# Editing a nanobody against a ribonuclease P protein

The target was the protein component of ribonuclease P, the enzyme that trims the 5′ end of precursor tRNA, from Candidatus Uhrbacteria. The binding site spanned a strand, nearby loops and one face of a helix. The binder was a nanobody (VHH) of 122 residues, numbered here sequentially along its chain.

Target sequence: MLTRPHRLTATKDIEKVWKRGHYFSTPVFGLKILRTGAPVSRFAVVAGLQVHKRAVKRNLAKRRIREALRKHIMSIAPGFDSVITARAPIVGKSYAEIEETLVWALHKVGLLI

Starting binder: EVQLQASGGGLVQAGGSLRLSCAASGSIFSMGALAWYRQSPGKERELVAKSFLSFREYADSVKGRFTISNDAAKNTVDLQMNSLKPEDTAVYYCNAHDGWDPYPDDGNIDVWGQGTQVTVSS

Predicted starting complex, target first:
Amino acid sequence: MLTRPHRLTATKDIEKVWKRGHYFSTPVFGLKILRTGAPVSRFAVVAGLQVHKRAVKRNLAKRRIREALRKHIMSIAPGFDSVITARAPIVGKSYAEIEETLVWALHKVGLLI
Amino acid sequence: EVQLQASGGGLVQAGGSLRLSCAASGSIFSMGALAWYRQSPGKERELVAKSFLSFREYADSVKGRFTISNDAAKNTVDLQMNSLKPEDTAVYYCNAHDGWDPYPDDGNIDVWGQGTQVTVSS
């Protein structure tokens, strides 16, 4: 689970990321990123009904993405708000596949230090 | 800047096999999604196979017959085509994107190689 300073929770802040952020897609999630200049980077993780009808499956997907973020949080550059949106193919993937994809995506978009 | 160079096309009998190769000027691991498309005369270009890390996607018409693979030693993305049919006759193109979905507004890298002709005779 992400520590409290790294949680993006306010609806208005999430909407800014959706409206102004830069998008990058992977097979298992999308990543929307907005530079804020803030001293920490924050993440919101979303899994809607398009991911799976059962809440248990959606919550598992969110938990795995958050755990991968937590594991790598010290390697993530400050100053960004990001929204990560799970996609249906994530349901059949291992944690290792999700983590590999996240690390690659963070590197590609310039969020790894 | 990434450049792609496709090769391996040719004439082959139905039921035969052919291997296409797409050489990249930069590391294939830095290119996100790597794909093969094809275009037959009078038809729109269609996705044949796409890869992203360990993920693969295939058109239904080629599933089980074609395999996309990466060769790190040669820095290529290859398309192995088995059990070829006359319907597979097309110009084949390789392509690289930054991400999985094409985004016209995001400034994503979208690079195309030259086409290579594949002709399958009955």
């Amino acid at each position: 689970m992400l520590t409290r300073p790294h949680r993006l929770t306010a609806t208005k802040d999430i909407e800014k990321v959706w409206k102004r952020g830069h998008y990058f897609s992977t097979p298992v999630f999308g990543l929307k990123i907005l530079r804020t200049g803030a001293p920490v980077s924050r993440f919101a993780v979303v899994a809607g009904l398009q991911v799976h009808k059962r809440a248990v499956k959606r919550n598992l997907a969110k938990r795995r993405i958050r755990e991968a973020l937590r594991k790598h949080i010290m390697s993530i550059a400050p100053g960004f708000d990001s929204v990560i949106t799970a996609r249906a193919p994530i349901v059949g993937k291992s944690y290792a596949e999700i983590e590999e994809t996240l690390v690659w995506a963070l590197h590609k978009v310039g969020l790894l230090i | 800047e990434v450049q792609l160079q496709a090769s391996g096309g040719g004439l082959v009998q139905a039921g035969g096999s052919l291997r296409l190769s797409c050489a990249a000027s930069g590391s294939i691991f830095s290119m996100g999604a790597l794909a093969w498309y094809r275009q037959s005369p009078g038809k729109e270009r269609e996705l044949v196979a796409k890869s992203f890390l360990s993920f693969r996607e295939y058109a239904d018409s080629v599933k089980g017959r074609f395999t996309i693979s990466n060769d790190a030693a040669k820095n290529t993305v290859d398309l192995q085509m088995n059990s070829l049919k006359p319907e597979d006759t097309a110009v084949y193109y390789c392509n690289a994107h930054d991400g999985w979905d094409p985004y016209p507004d995001d400034g994503n890298i979208d690079v195309w190689g030259q086409g290579t002709q594949v002709t399958v005779s009955s």

All structures and effects on binding were computed, with each outcome judged from a predicted interface rather than an experiment.

In the starting model, the binder's CDR1 and CDR2 met the target helix bearing E100, T101, W104 and K108, and CDR2 also covered the target loop at P27 and V28. CDR3 lay along the target strand from Y23 to T26 and formed salt bridges on either side. Each variant was made from the current lead, initially the starting binder, and compared with it.

## 1. F55V

Carrying F55V, the binder was predicted to be greatly impaired in binding relative to the current lead. F55, in CDR2, had rested against target P27, V28 and the side chain of K93, whereas the variant could not be placed reliably on the target. Valine is also hydrophobic, but it probably lacked the reach and shape to cover this patch. The edit was dropped.

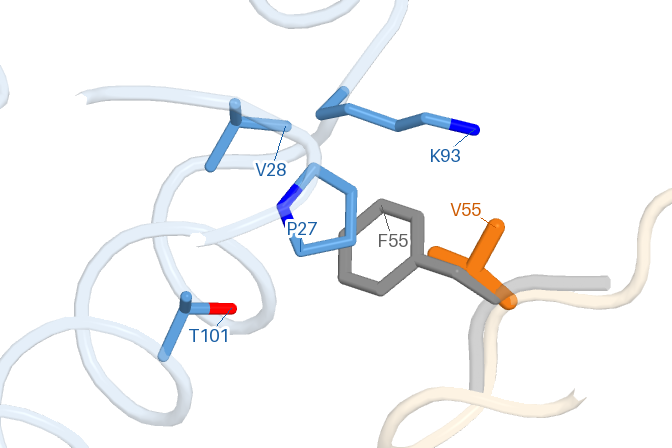
F55V laid onto the earlier design's pose, with the old side chain in gray, the new one in orange and target P27, V28, K93 and T101 in blue. The close-ups each come from a single predicted structure, whose polar contacts are dashed; the text goes by what most predictions agree on, which may be fewer bonds.

## 2. F29Y/D101T

As far as binding the target went, F29Y/D101T was predicted to be detrimental. F29 in CDR1 had hydrogen-bonded to target W104 through its backbone, while D101 in CDR3 had contacted target S25 and formed a salt bridge with target R87. The variant had no dependable binding mode. Tyrosine keeps the same backbone but threonine removes the charge, making the salt bridge a plausible cause, although neither edit was tested alone. Both were discarded.

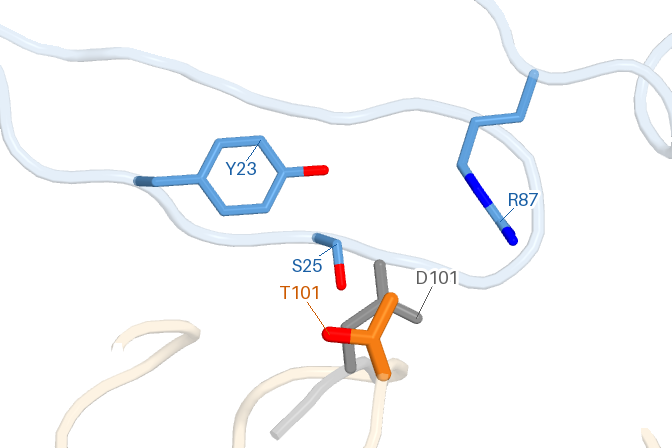
D101T with target Y23, S25 and R87.

## 3. Y103P

If the binder took on Y103P, its engagement with the target was expected to be roughly preserved. The CDR3 tyrosine had leaned on target Y23, and proline made no lasting contact. That aromatic pairing therefore seemed to contribute little. With nothing gained, the current lead kept its tyrosine.

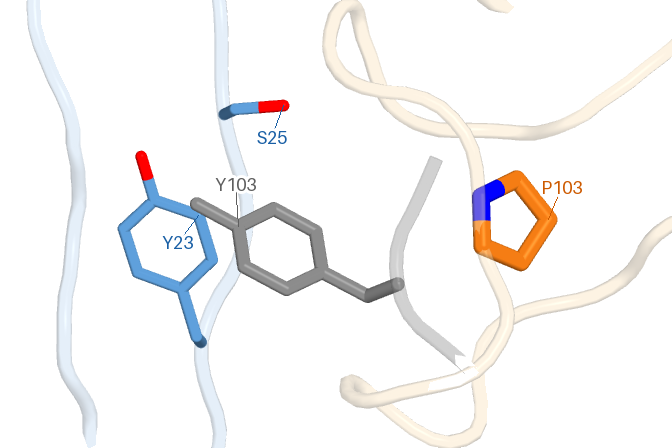
Y103P with target Y23 and S25.

## 4. G32E/D98E

The binder was changed by G32E/D98E, and a large impairment of binding was predicted. G32 in CDR1 had grazed target W104, and D98 in CDR3 had formed a salt bridge with target K108. No reliable complex emerged for the variant. Glutamate at 32 may have crowded a spot suited to glycine, or the longer acid at 98 may have misplaced its charge. The effects could not be separated, and neither edit was kept.

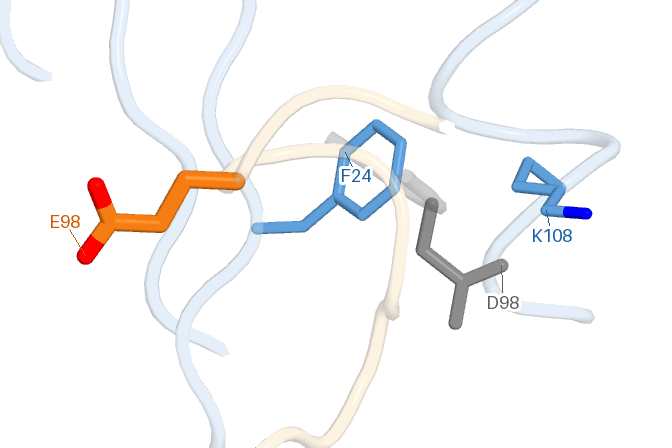
D98E laid onto the earlier design's pose, with target F24 and K108.

## 5. L53K

The predicted effect of L53K on binding was negative. L53, in CDR2, had nestled against E100, T101 and W104 on the target helix, and with lysine the binder's placement became uncertain. Although lysine might in principle pair with target E100, the site appeared to prefer a branched, nonpolar side chain. Leucine stayed.

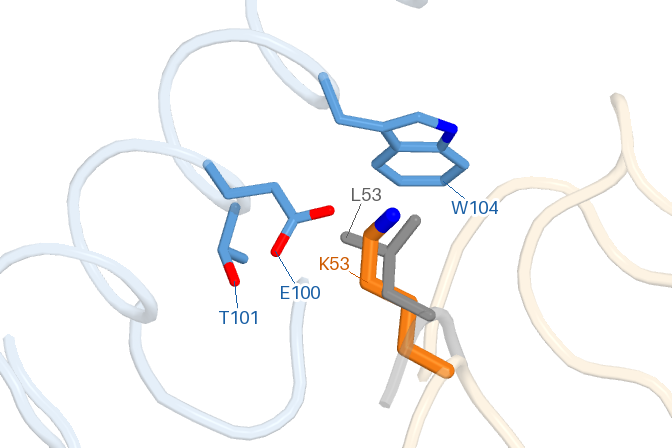
L53K with target E100, T101 and W104.

## 6. L34K

Carrying L34K, the binder was predicted to be improved in binding over the current lead. Neither leucine nor lysine at this CDR1 position made persistent contact with the target, so the contacts did not explain the gain. An indirect effect on the binder's loops was possible. The variant became the current lead, and L34K was carried forward.

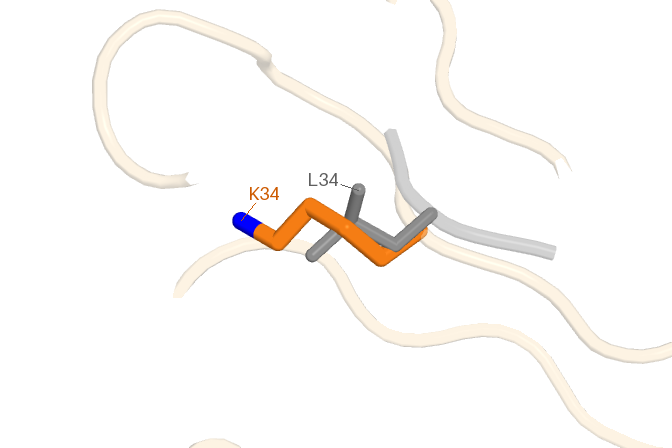
L34K, with no target residue close enough to be drawn.

## 7. S54K/F55W

For binding to the target, S54K/F55W was predicted to be strongly detrimental. In CDR2, S54 had only skimmed target E97 and E100, while F55 had covered target P27, V28 and K93. The variant found no convincing position on the target. Lysine would seem compatible with the neighbouring acids, whereas tryptophan may have been too bulky for its patch, but this pair alone could not assign the loss. It was set aside.

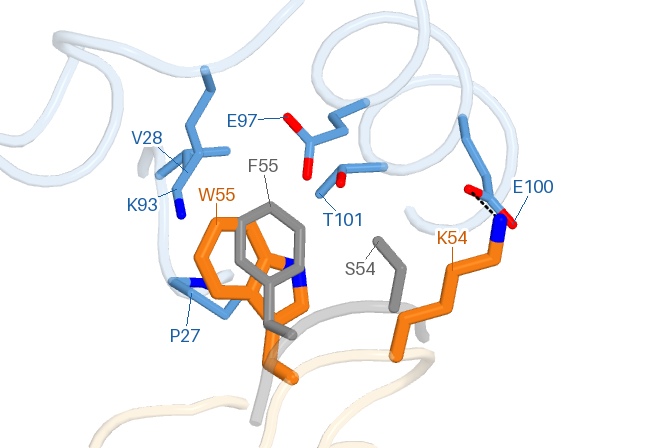
F55W and S54K with target P27, V28, K93, E97, E100 and T101.

## 8. L53F/D101E

With L53F/D101E, the binder's engagement with the target was expected to be severely impaired. L53 had fitted against the target helix, and the binder's D101 had engaged target S25 and R87. Neither replacement could be modelled in a trustworthy complex. Each edit kept the chemical class but enlarged the side chain, suggesting that geometry mattered at one or both positions. Neither was retained.

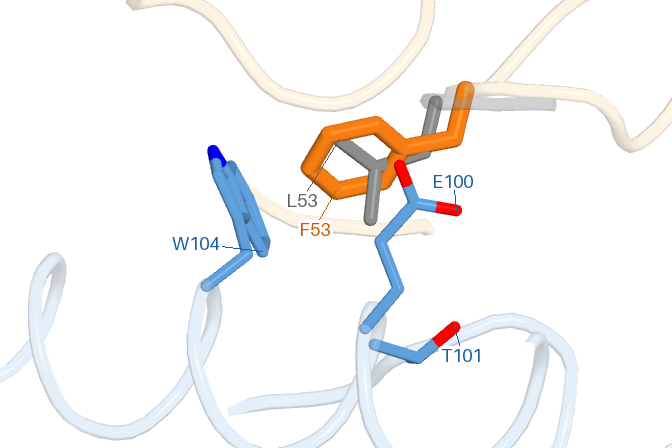
L53F with target E100, T101 and W104.

## 9. F52L/N108Y

The binder was changed by F52L/N108Y, and impaired binding was predicted to follow. F52 in CDR2 had lain against target T26, P27 and W104; leucine kept P27 and W104 but lost T26. In CDR3, N108 had brushed target H22, Y23 and F24, while tyrosine held no regular contact. The reduced coverage at either position could have accounted for the decline, and the pair was dropped.

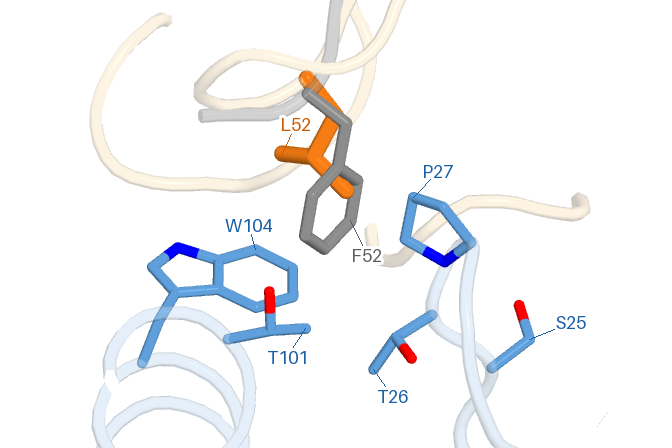
F52L with target S25, T26, P27, T101 and W104.

## 10. D106G

The effect of D106G on binding was computed to be negative. In the current lead, the backbone of D106 in CDR3 hydrogen-bonded to target H22, and this contact disappeared with glycine. Because glycine can still form backbone hydrogen bonds, the aspartate may have helped to hold the loop in a suitable shape. It was left in place.

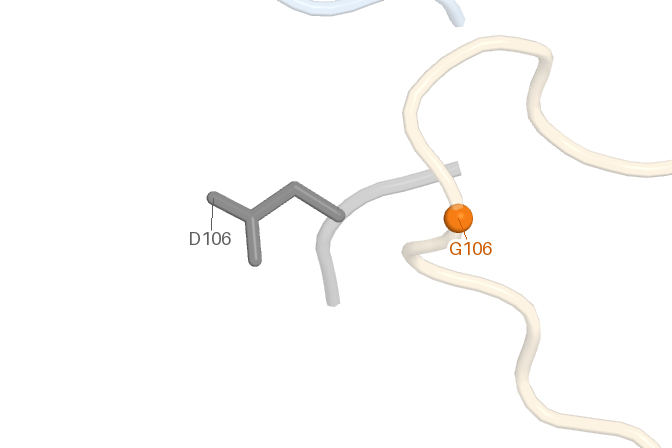
D106G, with the old binder laid onto the new pose and no target residue close enough to be drawn.

## 11. W100M

Carrying W100M, the binder was predicted to bind far more poorly than the current lead. W100 in CDR3 had spread across target S25, T26 and P27, with its backbone hydrogen-bonded to S25. With methionine, no well-defined complex was obtained. The broad, rigid indole probably both covered this surface and steadied the backbone against the strand, which a flexible side chain would do less well. The edit was rejected.

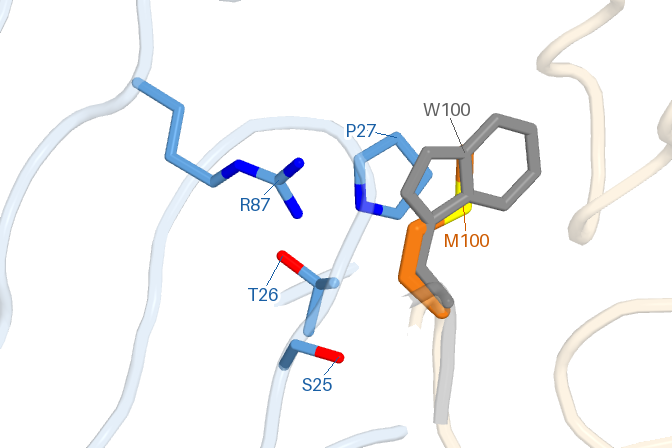
W100M with target S25, T26, P27 and R87.

## 12. F52Y

As far as binding went, F52Y was predicted to be highly detrimental. The binder's F52 had sat among target T26, P27 and W104, and the tyrosine variant could not be positioned with confidence. Only a hydroxyl had been added, so the site probably had no room or no hydrogen-bonding partner for it. Together with the contact lost by leucine in variant 9, this suggested a close fit to phenylalanine, which was kept.

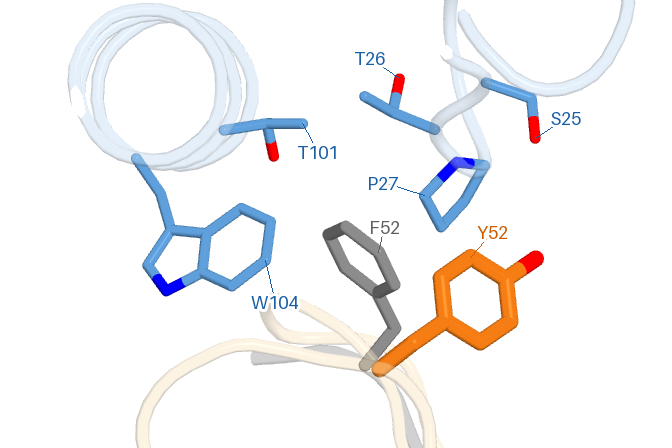
F52Y laid onto the earlier design's pose, with target S25, T26, P27, T101 and W104.

## 13. D105V/D106T

If the binder took on D105V/D106T, its engagement was expected to be impaired. CDR3 position 105 made no consistent target contact before or after. Threonine at 106 lost the backbone hydrogen bond to target H22, as glycine had, again hinting that aspartate shaped the loop, though the edit at 105 might also have contributed. The binder's F29 regained its backbone bond to target W104, but this did not offset the loss. Both edits were discarded.

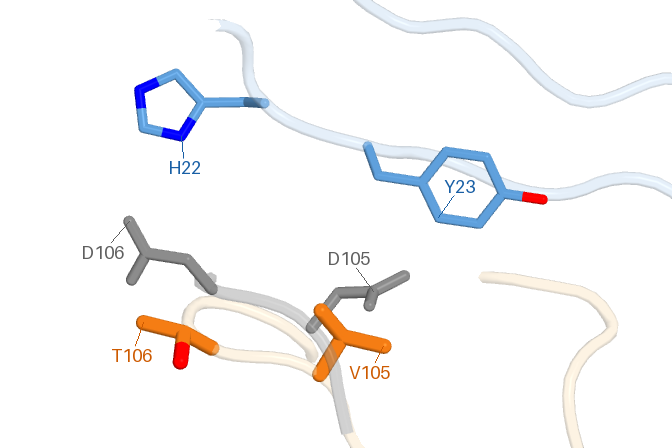
D106T and D105V with target H22 and Y23.

## 14. Y103D

The binder was changed by Y103D, with essentially no net effect on predicted binding. In the current lead, Y103 no longer contacted the target consistently, and aspartate only grazed target Y23. Tolerance of both proline and aspartate marked this CDR3 position as peripheral. The edit was not adopted.

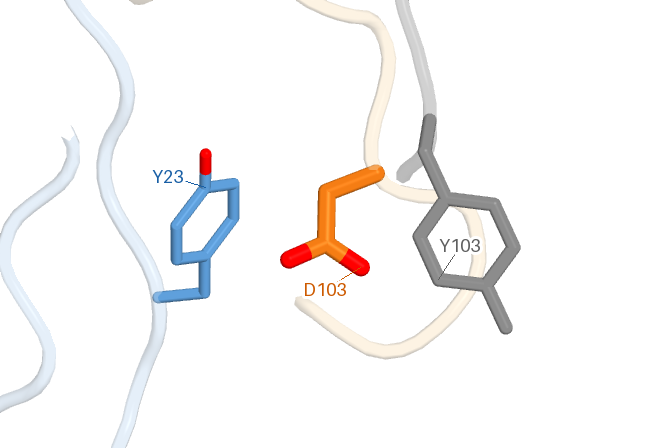
Y103D with target Y23, the old binder laid onto the new pose.

## 15. L53N

The predicted effect of L53N on binding was strongly negative. Leucine's contacts with target E100, T101 and W104 gave way to an uncertain binding mode. Asparagine is close to leucine in shape but polar, so this result, like that for lysine, pointed to a need for nonpolar surface against the helix. Leucine was retained.

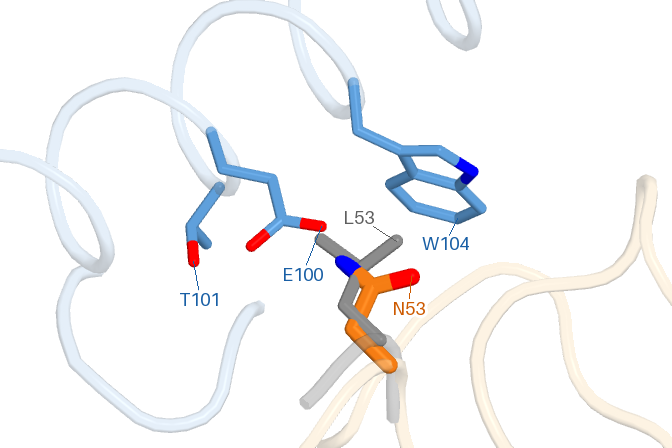
L53N with target E100, T101 and W104.

## 16. M31F/S54K

Carrying M31F/S54K, the binder was predicted to bind better than the current lead. Phenylalanine at 31 in CDR1 made only glancing contact with target W104, as methionine had. Serine at 54 had skimmed target E97 and E100, while lysine skimmed only E100. A positive charge near these acids may have helped, but no salt bridge appeared, and neither edit could be credited alone. Both were carried forward in the new current lead.

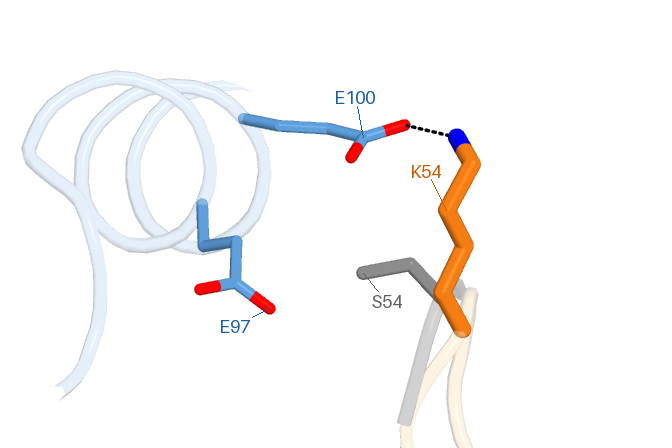
S54K with target E97 and E100.

## 17. F55W/D105L

For binding to the target, F55W/D105L was predicted to be detrimental. Tryptophan at 55 kept target P27 and K93 but exchanged V28 for P89, suggesting that the larger ring sat differently. Leucine at 105 brushed target Y23, where aspartate had made no regular contact. Elsewhere in CDR3, D106 gained contact with target F24 and hydrogen bonds to target S25, while N108 lost its bond to the backbone of target Y23.

The added contacts thus brought no overall benefit. F55W had now appeared in two unfavorable pairs, although never alone. Neither edit was kept.

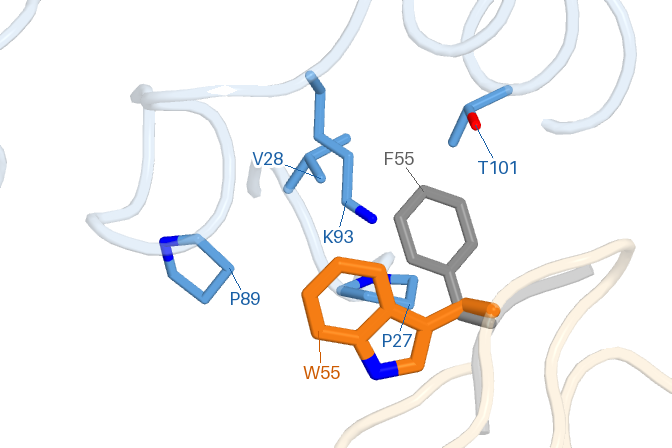
F55W with target P27, V28, P89, K93 and T101.

## 18. L53D/D101E

With L53D/D101E, the binder's engagement was expected to be greatly impaired. L53 had covered target E100, T101 and W104, and the binder's D101 had bonded to target S25 and R87. The variant yielded no credible complex. Aspartate at 53 put a negative charge on a nonpolar contact beside target E100, and glutamate at 101 may have disturbed the salt bridge. Either could have been responsible, and both were dropped.

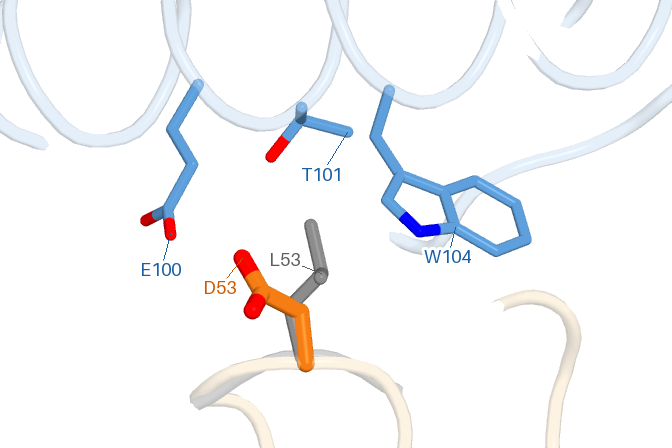
L53D laid onto the earlier design's pose, with target E100, T101 and W104.

## What the target wanted from a binder

The best design was variant 16, carrying M31F/L34K/S54K. Its predicted binding was far better than that of the starting binder, although its interface was modelled with only moderate confidence.

Final binder: EVQLQASGGGLVQAGGSLRLSCAASGSIFSFGAKAWYRQSPGKERELVAKSFLKFREYADSVKGRFTISNDAAKNTVDLQMNSLKPEDTAVYYCNAHDGWDPYPDDGNIDVWGQGTQVTVSS

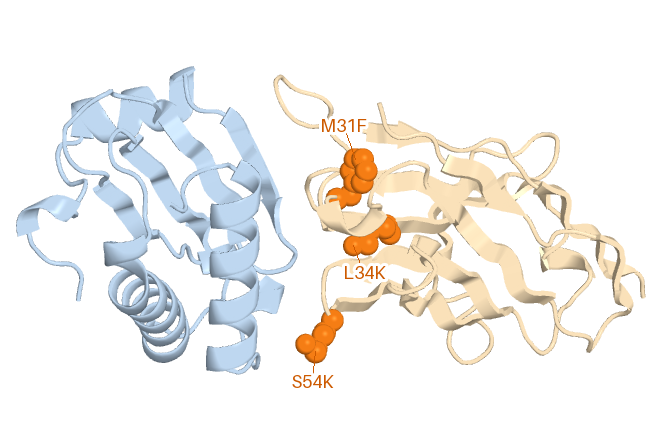
The whole final complex, with the target in pale blue, the binder in pale orange and side chains that differ from the start as orange spheres.

The predictions favored a closely fitted hydrophobic core. On the binder, this meant phenylalanine at 52 against target T26, P27 and W104, leucine at 53 against the helix, phenylalanine at 55 over target P27, V28 and K93, and tryptophan at 100 along target S25 to P27.

Around that core, they favored keeping the binder's D98 and D101 opposite target K108 and R87, though these were only edited in pairs, and keeping aspartate at 106. The binder's S30 backbone and N108 added hydrogen bonds to target K108 and Y23, respectively. Binder position 103 tolerated very different side chains.

The changes to avoid were polar or charged residues at 53, a hydroxyl at 52, and smaller side chains at 55 or 100; enlarging core residues also showed no benefit. The predicted gains came from outside the main contacts, with lysine at 34 and the combination of phenylalanine at 31 and lysine at 54.